Designing a minibinder against an Acinetobacter chalcone isomerase domain-containing protein

The site on this Acinetobacter chalcone isomerase domain-containing protein mixes two kinds of chemistry. A tryptophan and several small nonpolar side chains offer surface to bury, but among them lie an arginine, a histidine and backbone groups that need either water or a polar partner. A binder has to cover the former without stranding the latter. All structures and binding effects described here are computed estimates, and none has been tested by experiment.

Target sequence: MATAFQKIAISTALVMGCSFCPWAQAQSLNQCGNGPLMVGQKQVGMASYFAQNCSQFWEKQNIQMDFSYTQNIPEWAFKRAATHLLKRNVKDAKIHALFNPITDLYRPVRSGDLYRLKYNHATQTLSLSLNQQGLGQLKHPLAQQYFNIWLGPQPFSAKLKQQLLN

Starting minibinder, 89 residues: NIEEELKKAVEKALEAKKQGDDIDKEEVKELFEELIELYKEIVKNGIKLSSDMKSFLSKNAKEIADLADKLDDDSPSFDVPFDILFLAN

Predicted structure:
Amino acid sequence: MATAFQKIAISTALVMGCSFCPWAQAQSLNQCGNGPLMVGQKQVGMASYFAQNCSQFWEKQNIQMDFSYTQNIPEWAFKRAATHLLKRNVKDAKIHALFNPITDLYRPVRSGDLYRLKYNHATQTLSLSLNQQGLGQLKHPLAQQYFNIWLGPQPFSAKLKQQLLN
Amino acid sequence: NIEEELKKAVEKALEAKKQGDDIDKEEVKELFEELIELYKEIVKNGIKLSSDMKSFLSKNAKEIADLADKLDDDSPSFDVPFDILFLAN
Repeated sequence: MATAFQKIAISTALVMGCSFCPWAQAQSLNQCGNGPLMVGQKQVGMASYFAQNCSQFWEKQNIQMDFSYTQNIPEWAFKRAATHLLKRNVKDAKIHALFNPITDLYRPVRSGDLYRLKYNHATQTLSLSLNQQGLGQLKHPLAQQYFNIWLGPQPFSAKLKQQLLN
Repeated sequence: NIEEELKKAVEKALEAKKQGDDIDKEEVKELFEELIELYKEIVKNGIKLSSDMKSFLSKNAKEIADLADKLDDDSPSFDVPFDILFLAN
């Protein structure tokens, strides 16, 4: 998988003397790992983690998480799970409330849905899309902390975190 | 009959929820432990639930989630409403 994506990588940073390169943040991402999304004993989908450099800390670069669902999940259940995991990983109530604009965009999950979270490090912008349709964005210095749900010290699943960061 | 046991356990939990601030949290935890064991048995044995039972579970899963959210920091109870939803699929 990673080898195939390496051939698709596109970079505009080849311009010599790149002291003014507004497109320098359009780098390709590499798939670093993936694993099953489990709720209890039931697999509800697969998660995949992408980064500019899979050996670099996720906090210091552009990253992406893909969530491919294979189960229907009503909106209330999806939001309940996300809210719980966020509170567990982001203890400051002010920071937790910061992410309401993103969690409020969640819709009912249907089998076959692909949710994508992208983070642009240079612009400090977190973007959410469903099936390649943009749902919204959050621009904030702390927006990257949303990924603590999967990659933080008390993640959704320690096993999944290791599979993602492999 | 495991389907009847499951219905009774869910009905007891819904009735317990009606007590509001007087909820007997230990009774609710015991009901949730029973629901977890019923869920495991249904899944392990591949038991197919009737359409009426699936509809009952689907209609009541959110109310069970509201009840679970009233319990103290009990991680197994957090998943019970989700288990109920998956049985309704």

The starting binder meets the target with its third and fourth helices. On helix 3, A61, K62 and A65 lie against target W76, with A65 also touching target R80, and D69 forms a salt bridge with that arginine. On helix 4, F78 rests on target R80 and H84 and hydrogen bonds to R80 through its backbone. Further along, binder F82 covers target V39, I73 and A77, binder L85 meets target P74 and W76, and binder F86 lies across the target's strand residues V39, K42 and V44. Each variant is made from the best design so far, called the parent, and is compared with it.

1. D69K/F78I/L85A makes predicted binding far weaker. The variant has no reliable bound structure, so only the parent's contacts offer clues. D69K puts a positive charge where an acid pairs with target R80, F78I removes the ring lying on target R80 and H84, and L85A trims the side chain covering target P74 and W76. Any of these could be costly, and their effects cannot be separated. The starting design remains the parent.

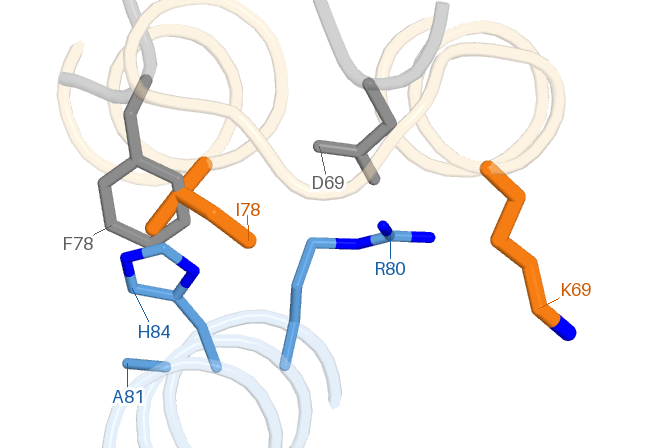
Binder edits F78I and D69K are shown near target R80, A81 and H84, with old side chains in gray, new ones in orange and target residues in blue. Dashes in these pictures mark polar contacts in a single prediction; only those that persist from model to model count as bonds in the text.

2. With A65L/F82M/F86I, the modelled interface deteriorates severely, and the binder cannot be placed with confidence. Leucine needs more room than the alanine tucked against target W76 and R80. On helix 4, two flat rings that cover target V39 and its surroundings give way to aliphatic side chains. Crowding on one helix and poorer coverage on the other are both plausible causes. The edits are dropped.

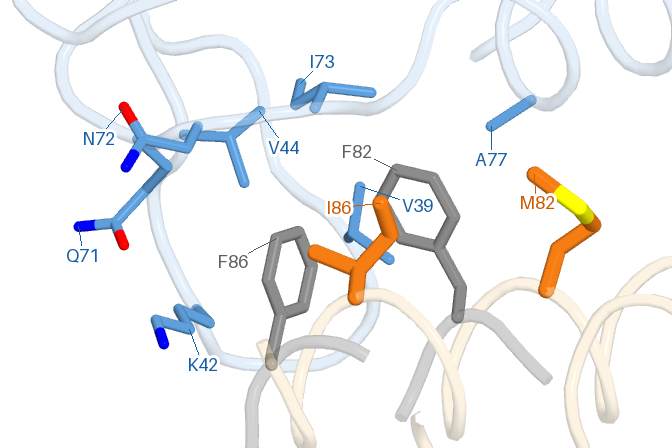
Binder edits F86I and F82M are shown with target V39, K42, V44, I73 and A77.

3. K62W, a single edit on helix 3, gives far weaker predicted binding and is not kept. The parent's lysine lies against target W76, whereas the tryptophan variant has no dependable docked arrangement. Pairing aromatic rings can be favorable, but it requires space and a suitable angle. A bulky, rigid indole may simply not fit where a slender, flexible chain does.

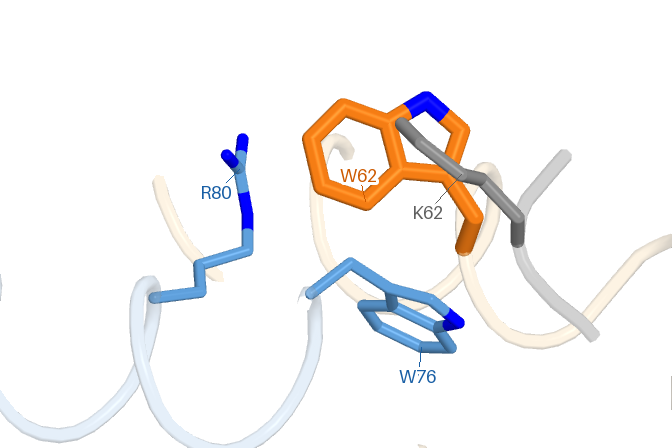
Binder edit K62W is shown beside target W76 and R80.

4. For A61I/F78W/P81R, predicted binding is much weaker, and no trustworthy complex emerges. A61I adds a branched side chain against target W76, and F78W enlarges the ring beside target R80 and H84. Binder P81 only grazes target W76 and R80, and an arginine there would bring like charges together. Excess bulk or repulsion could be responsible, though no edit is isolated. The parent is unchanged.

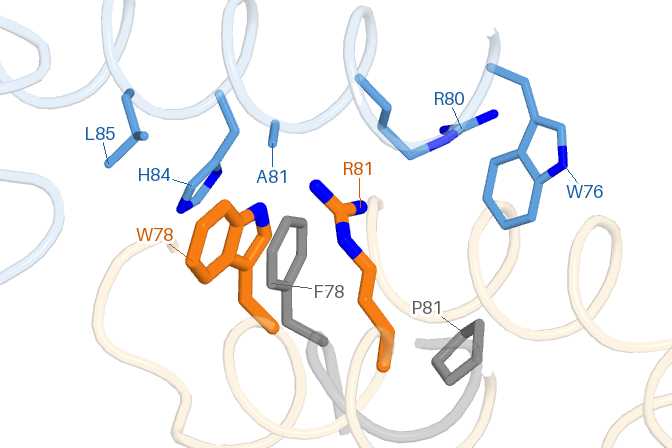
Binder edits F78W and P81R are shown with target W76, R80, A81 and H84.

5. N89Q lengthens the binder's last residue by one methylene, and the modelled interface improves. The asparagine only brushes Q71 and N72 in a target loop. Glutamine settles against target N72 and hydrogen bonds to its backbone. Both side chains end in the same amide, so the gain probably comes from reach, with the longer one delivering that group to a partner. This variant becomes the parent.

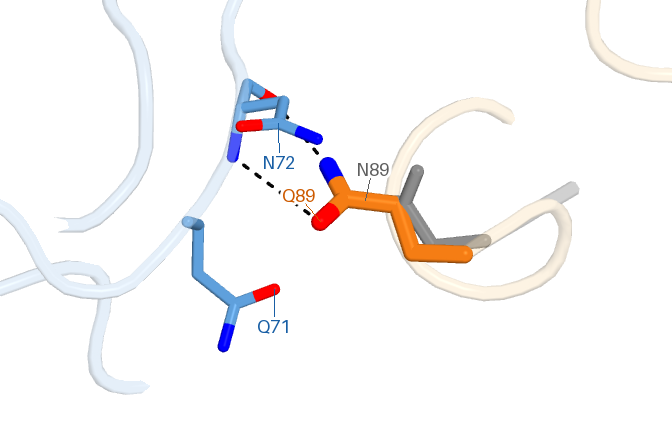
Binder edit N89Q is shown next to target Q71 and N72.

6. A65P/F78Y/L85K leaves predicted binding far weaker than that of the new parent. Its placement on the target is too uncertain for new contacts to be read. Proline at binder position 65 may distort helix 3 where it meets target W76 and R80, and L85K brings a charge to the nonpolar contact with target P74 and W76. F78Y adds a hydroxyl near target H84, with an unknown effect of its own. None is carried forward.

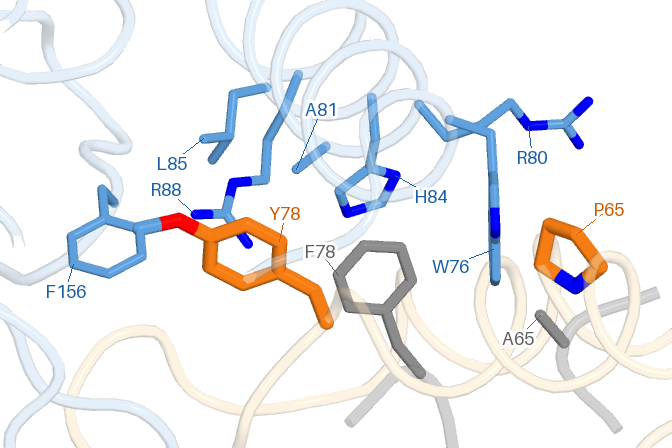
Binder edits F78Y and A65P are shown with target residues including W76, R80, A81 and H84.

7. The modelled interface deteriorates sharply with A65T/D79Y/Q89H. Binder T65 keeps the alanine's contacts with target W76 and R80, and binder Y79 lies on target V39 and G40, which the aspartate hardly reaches. Binder K40 also picks up target Q41. However, binder H89 gives up the hydrogen bond to target N72, and binder A61 parts from target W76. These losses may outweigh the added packing, and the parent stays.

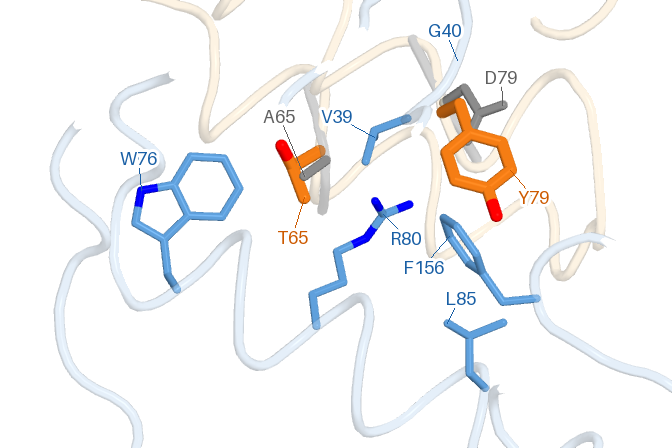
Binder edits A65T and D79Y are shown with target V39, G40, W76 and R80.

8. K62I/A65Y/D79P greatly weakens predicted binding, leaving no credible bound arrangement. The helix 3 edits put a branched side chain and a large ring against target W76, while D79P introduces a proline into helix 4 near target V39 and G40. Crowding around the tryptophan would agree with variant 3, but a disturbed helix is also possible. The variant is set aside.

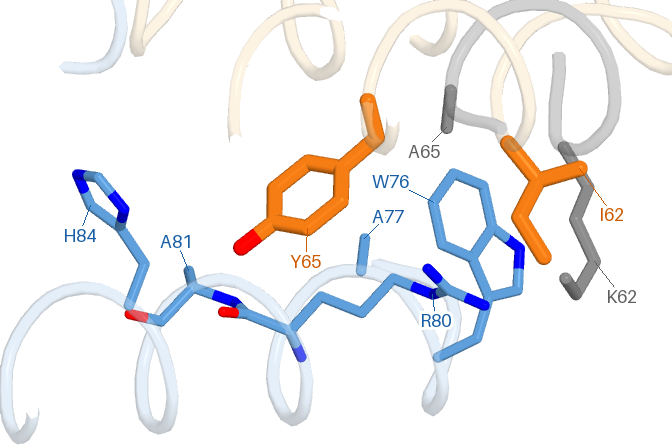
Binder edits A65Y and K62I are shown near target W76, A77 and R80.

9. Predicted binding is far weaker for D73H/D79E/L85S. In the parent, loop residue D73 hydrogen bonds to target H84; histidine touches target H84 and K87 but lacks that bond. Binder E79 reaches target G40, and binder S85 keeps target P74 while losing W76. Elsewhere, the backbone hydrogen bond to target R80 passes from binder F78 to A65, binder F82 gains target I73, and binder F86 loses target V39. Such scattered changes suggest that the binder shifts into a poorer fit. The edits are discarded.

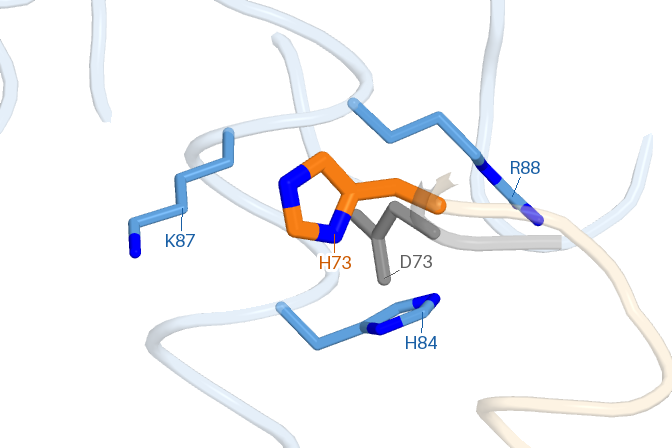
Binder edit D73H is shown with target H84, K87 and R88, with the old binder laid onto the new pose.

10. E26N leaves predicted binding essentially unchanged. The position is on binder helix 2, and neither glutamate nor asparagine makes a lasting contact with the target. Removing a charge there appears to matter little, and the parent keeps E26.

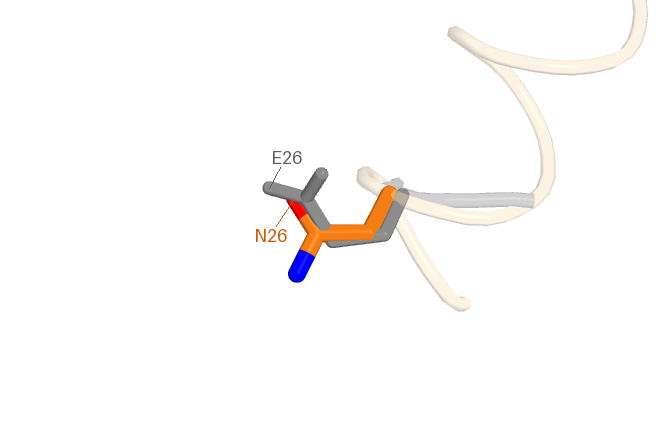
Binder edit E26N is shown, with no target residue close enough to be drawn.

11. With P81E, on helix 4, the modelled interface deteriorates greatly. The proline only skims target W76 and R80, and the glutamate gains a salt bridge to R80. At the same time, binder F78 loses both its packing against that arginine and its backbone hydrogen bond to it. The new acid may draw target R80 away from a more useful arrangement, so an added salt bridge has to be weighed against what it displaces. Binder P81 is retained.

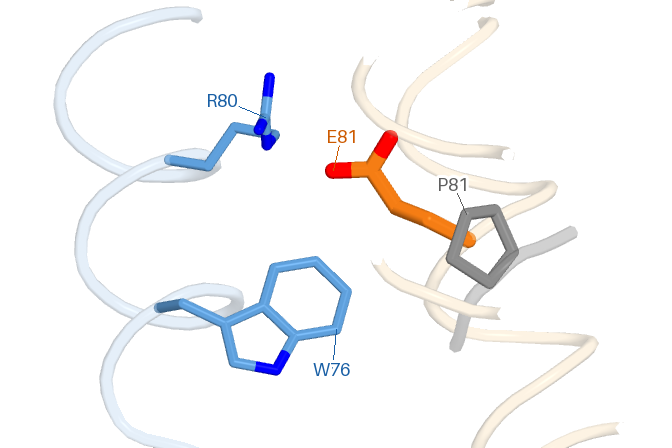
Binder edit P81E is shown beside target W76 and R80.

12. F32L/K62E/D69E results in weaker predicted binding. Binder position 32, on helix 2, has no persistent target contact before or after, and E69 preserves the aspartate's packing and salt bridge with target R80. Binder E62 still lies on target W76 but also pairs with R80, as does the unedited binder D66. The backbone hydrogen bond from binder F78 to that arginine disappears. As in variant 11, extra acids may be competing for it, although F32L could also alter the binder's own packing. The parent stands.

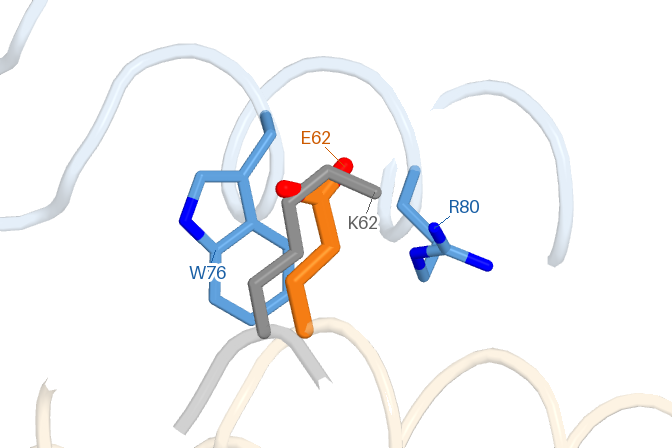
Binder edit K62E is shown with target W76 and R80.

13. K62E/F82Y/D83L results in stronger predicted binding. The parent's F82 contacts target V39, A77 and A81. Tyrosine stays against V39 and A77 and adds hydrogen bonds to target R80 and to the backbone of target A77 and A81. Binder E62 keeps the contact with target W76, this time without a salt bridge, and binder L83 just brushes target V39, where the aspartate has no stable contact. The tyrosine is the likeliest contributor, since it can cover nonpolar surface while satisfying nearby polar groups, but no variant isolates it. All three edits pass into the new parent.

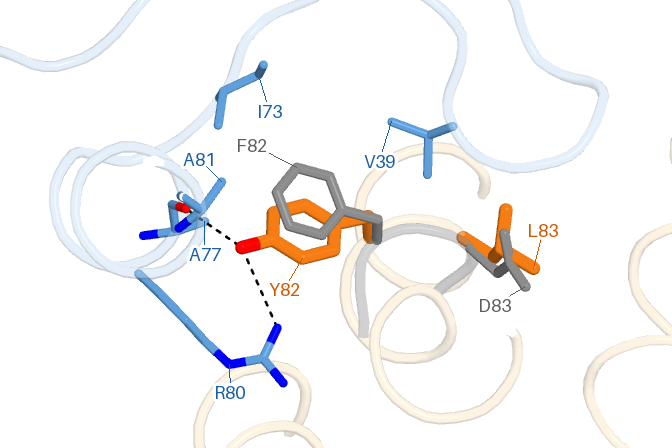
Binder edits F82Y and D83L are shown with target V39, I73, A77, R80 and A81.

14. The modelled interface deteriorates with F86H. Phenylalanine at this helix 4 position spans target V39, K42 and V44, whereas histidine holds only K42. Binder D79 also loses its packing on target V39, and binder Q89 its packing on target N72, although binder P81 gains contact with target W76. The smaller, more polar ring seems a poor match for the valines on the target's strands. The parent keeps F86.

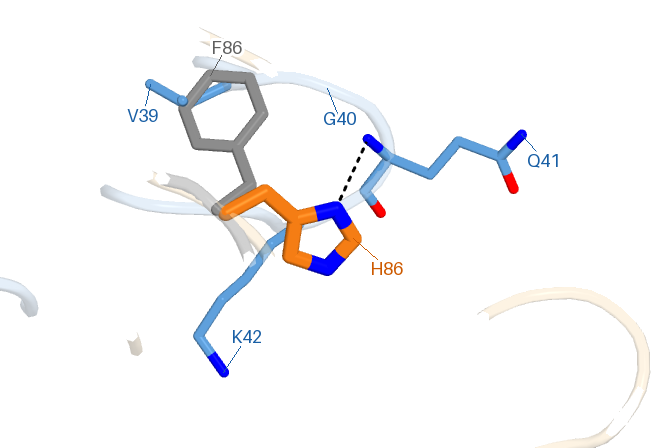
Binder edit F86H is shown with target V39, G40, Q41 and K42, with the old binder superimposed on the new pose.

15. For E62F/F78L/Y82M, predicted binding is much weaker. Binder F62 still meets target W76. Binder L78 lies against target A81, H84 and L85 but loses both the packing and the backbone hydrogen bond with target R80. Binder M82 touches target V39 and I73 and makes none of the tyrosine's hydrogen bonds. New contacts form between binder K40 and target Q41, and between binder D73 and target H84 and R88. They apparently cannot make up for the losses around target R80, though the cost of each edit is unknown. The parent is retained.

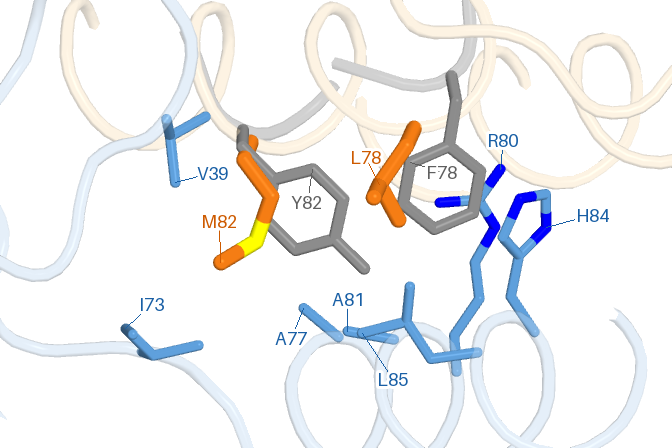
Binder edits Y82M and F78L are shown with target residues including V39, I73, A77, R80 and H84.

The best design overall is variant 13, which carries K62E/F82Y/D83L/N89Q relative to the start. Its predicted binding is far stronger than that of the starting design, and its interface is modelled with confidence.

Final sequence: NIEEELKKAVEKALEAKKQGDDIDKEEVKELFEELIELYKEIVKNGIKLSSDMKSFLSKNAEEIADLADKLDDDSPSFDVPYLILFLAQ

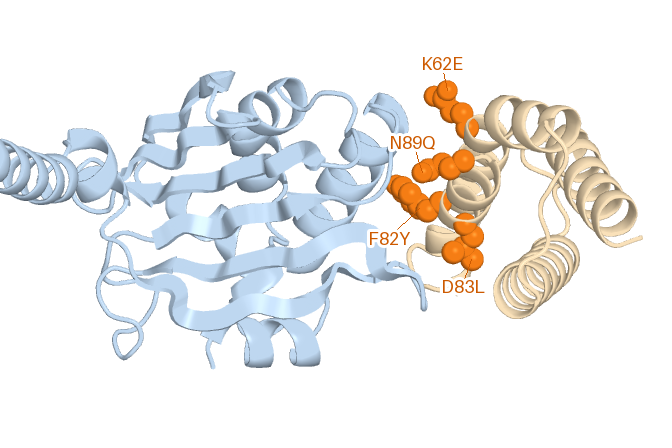
The whole final complex is shown with the target in pale blue, the binder in pale orange and the side chains that differ from the start as orange spheres.

The predictions favor a binder whose helix 4 presents an aromatic and nonpolar face: phenylalanine at 78 against target R80, A81 and H84, tyrosine at 82 to combine packing with hydrogen bonds, leucine at 85 over target P74 and W76, and phenylalanine at 86 across the strand valines. Of these, only position 86 is tested by a single edit. At binder position 89, they favor glutamine, which reaches the backbone of target N72.

On helix 3, the favored arrangement around target W76 is alanine at binder positions 61 and 65 and a flexible lysine or glutamate at 62, although the alanines are only ever changed alongside other residues. An acid at binder position 69 pairs with target R80, and binder D73 meets target H84. The predictions argue against added bulk beside target W76, polar replacements at binder positions 85 and 86, and probably positive charges near target R80. They also disfavor extra salt bridges to that arginine when these cost its hydrogen bond with the backbone of binder F78.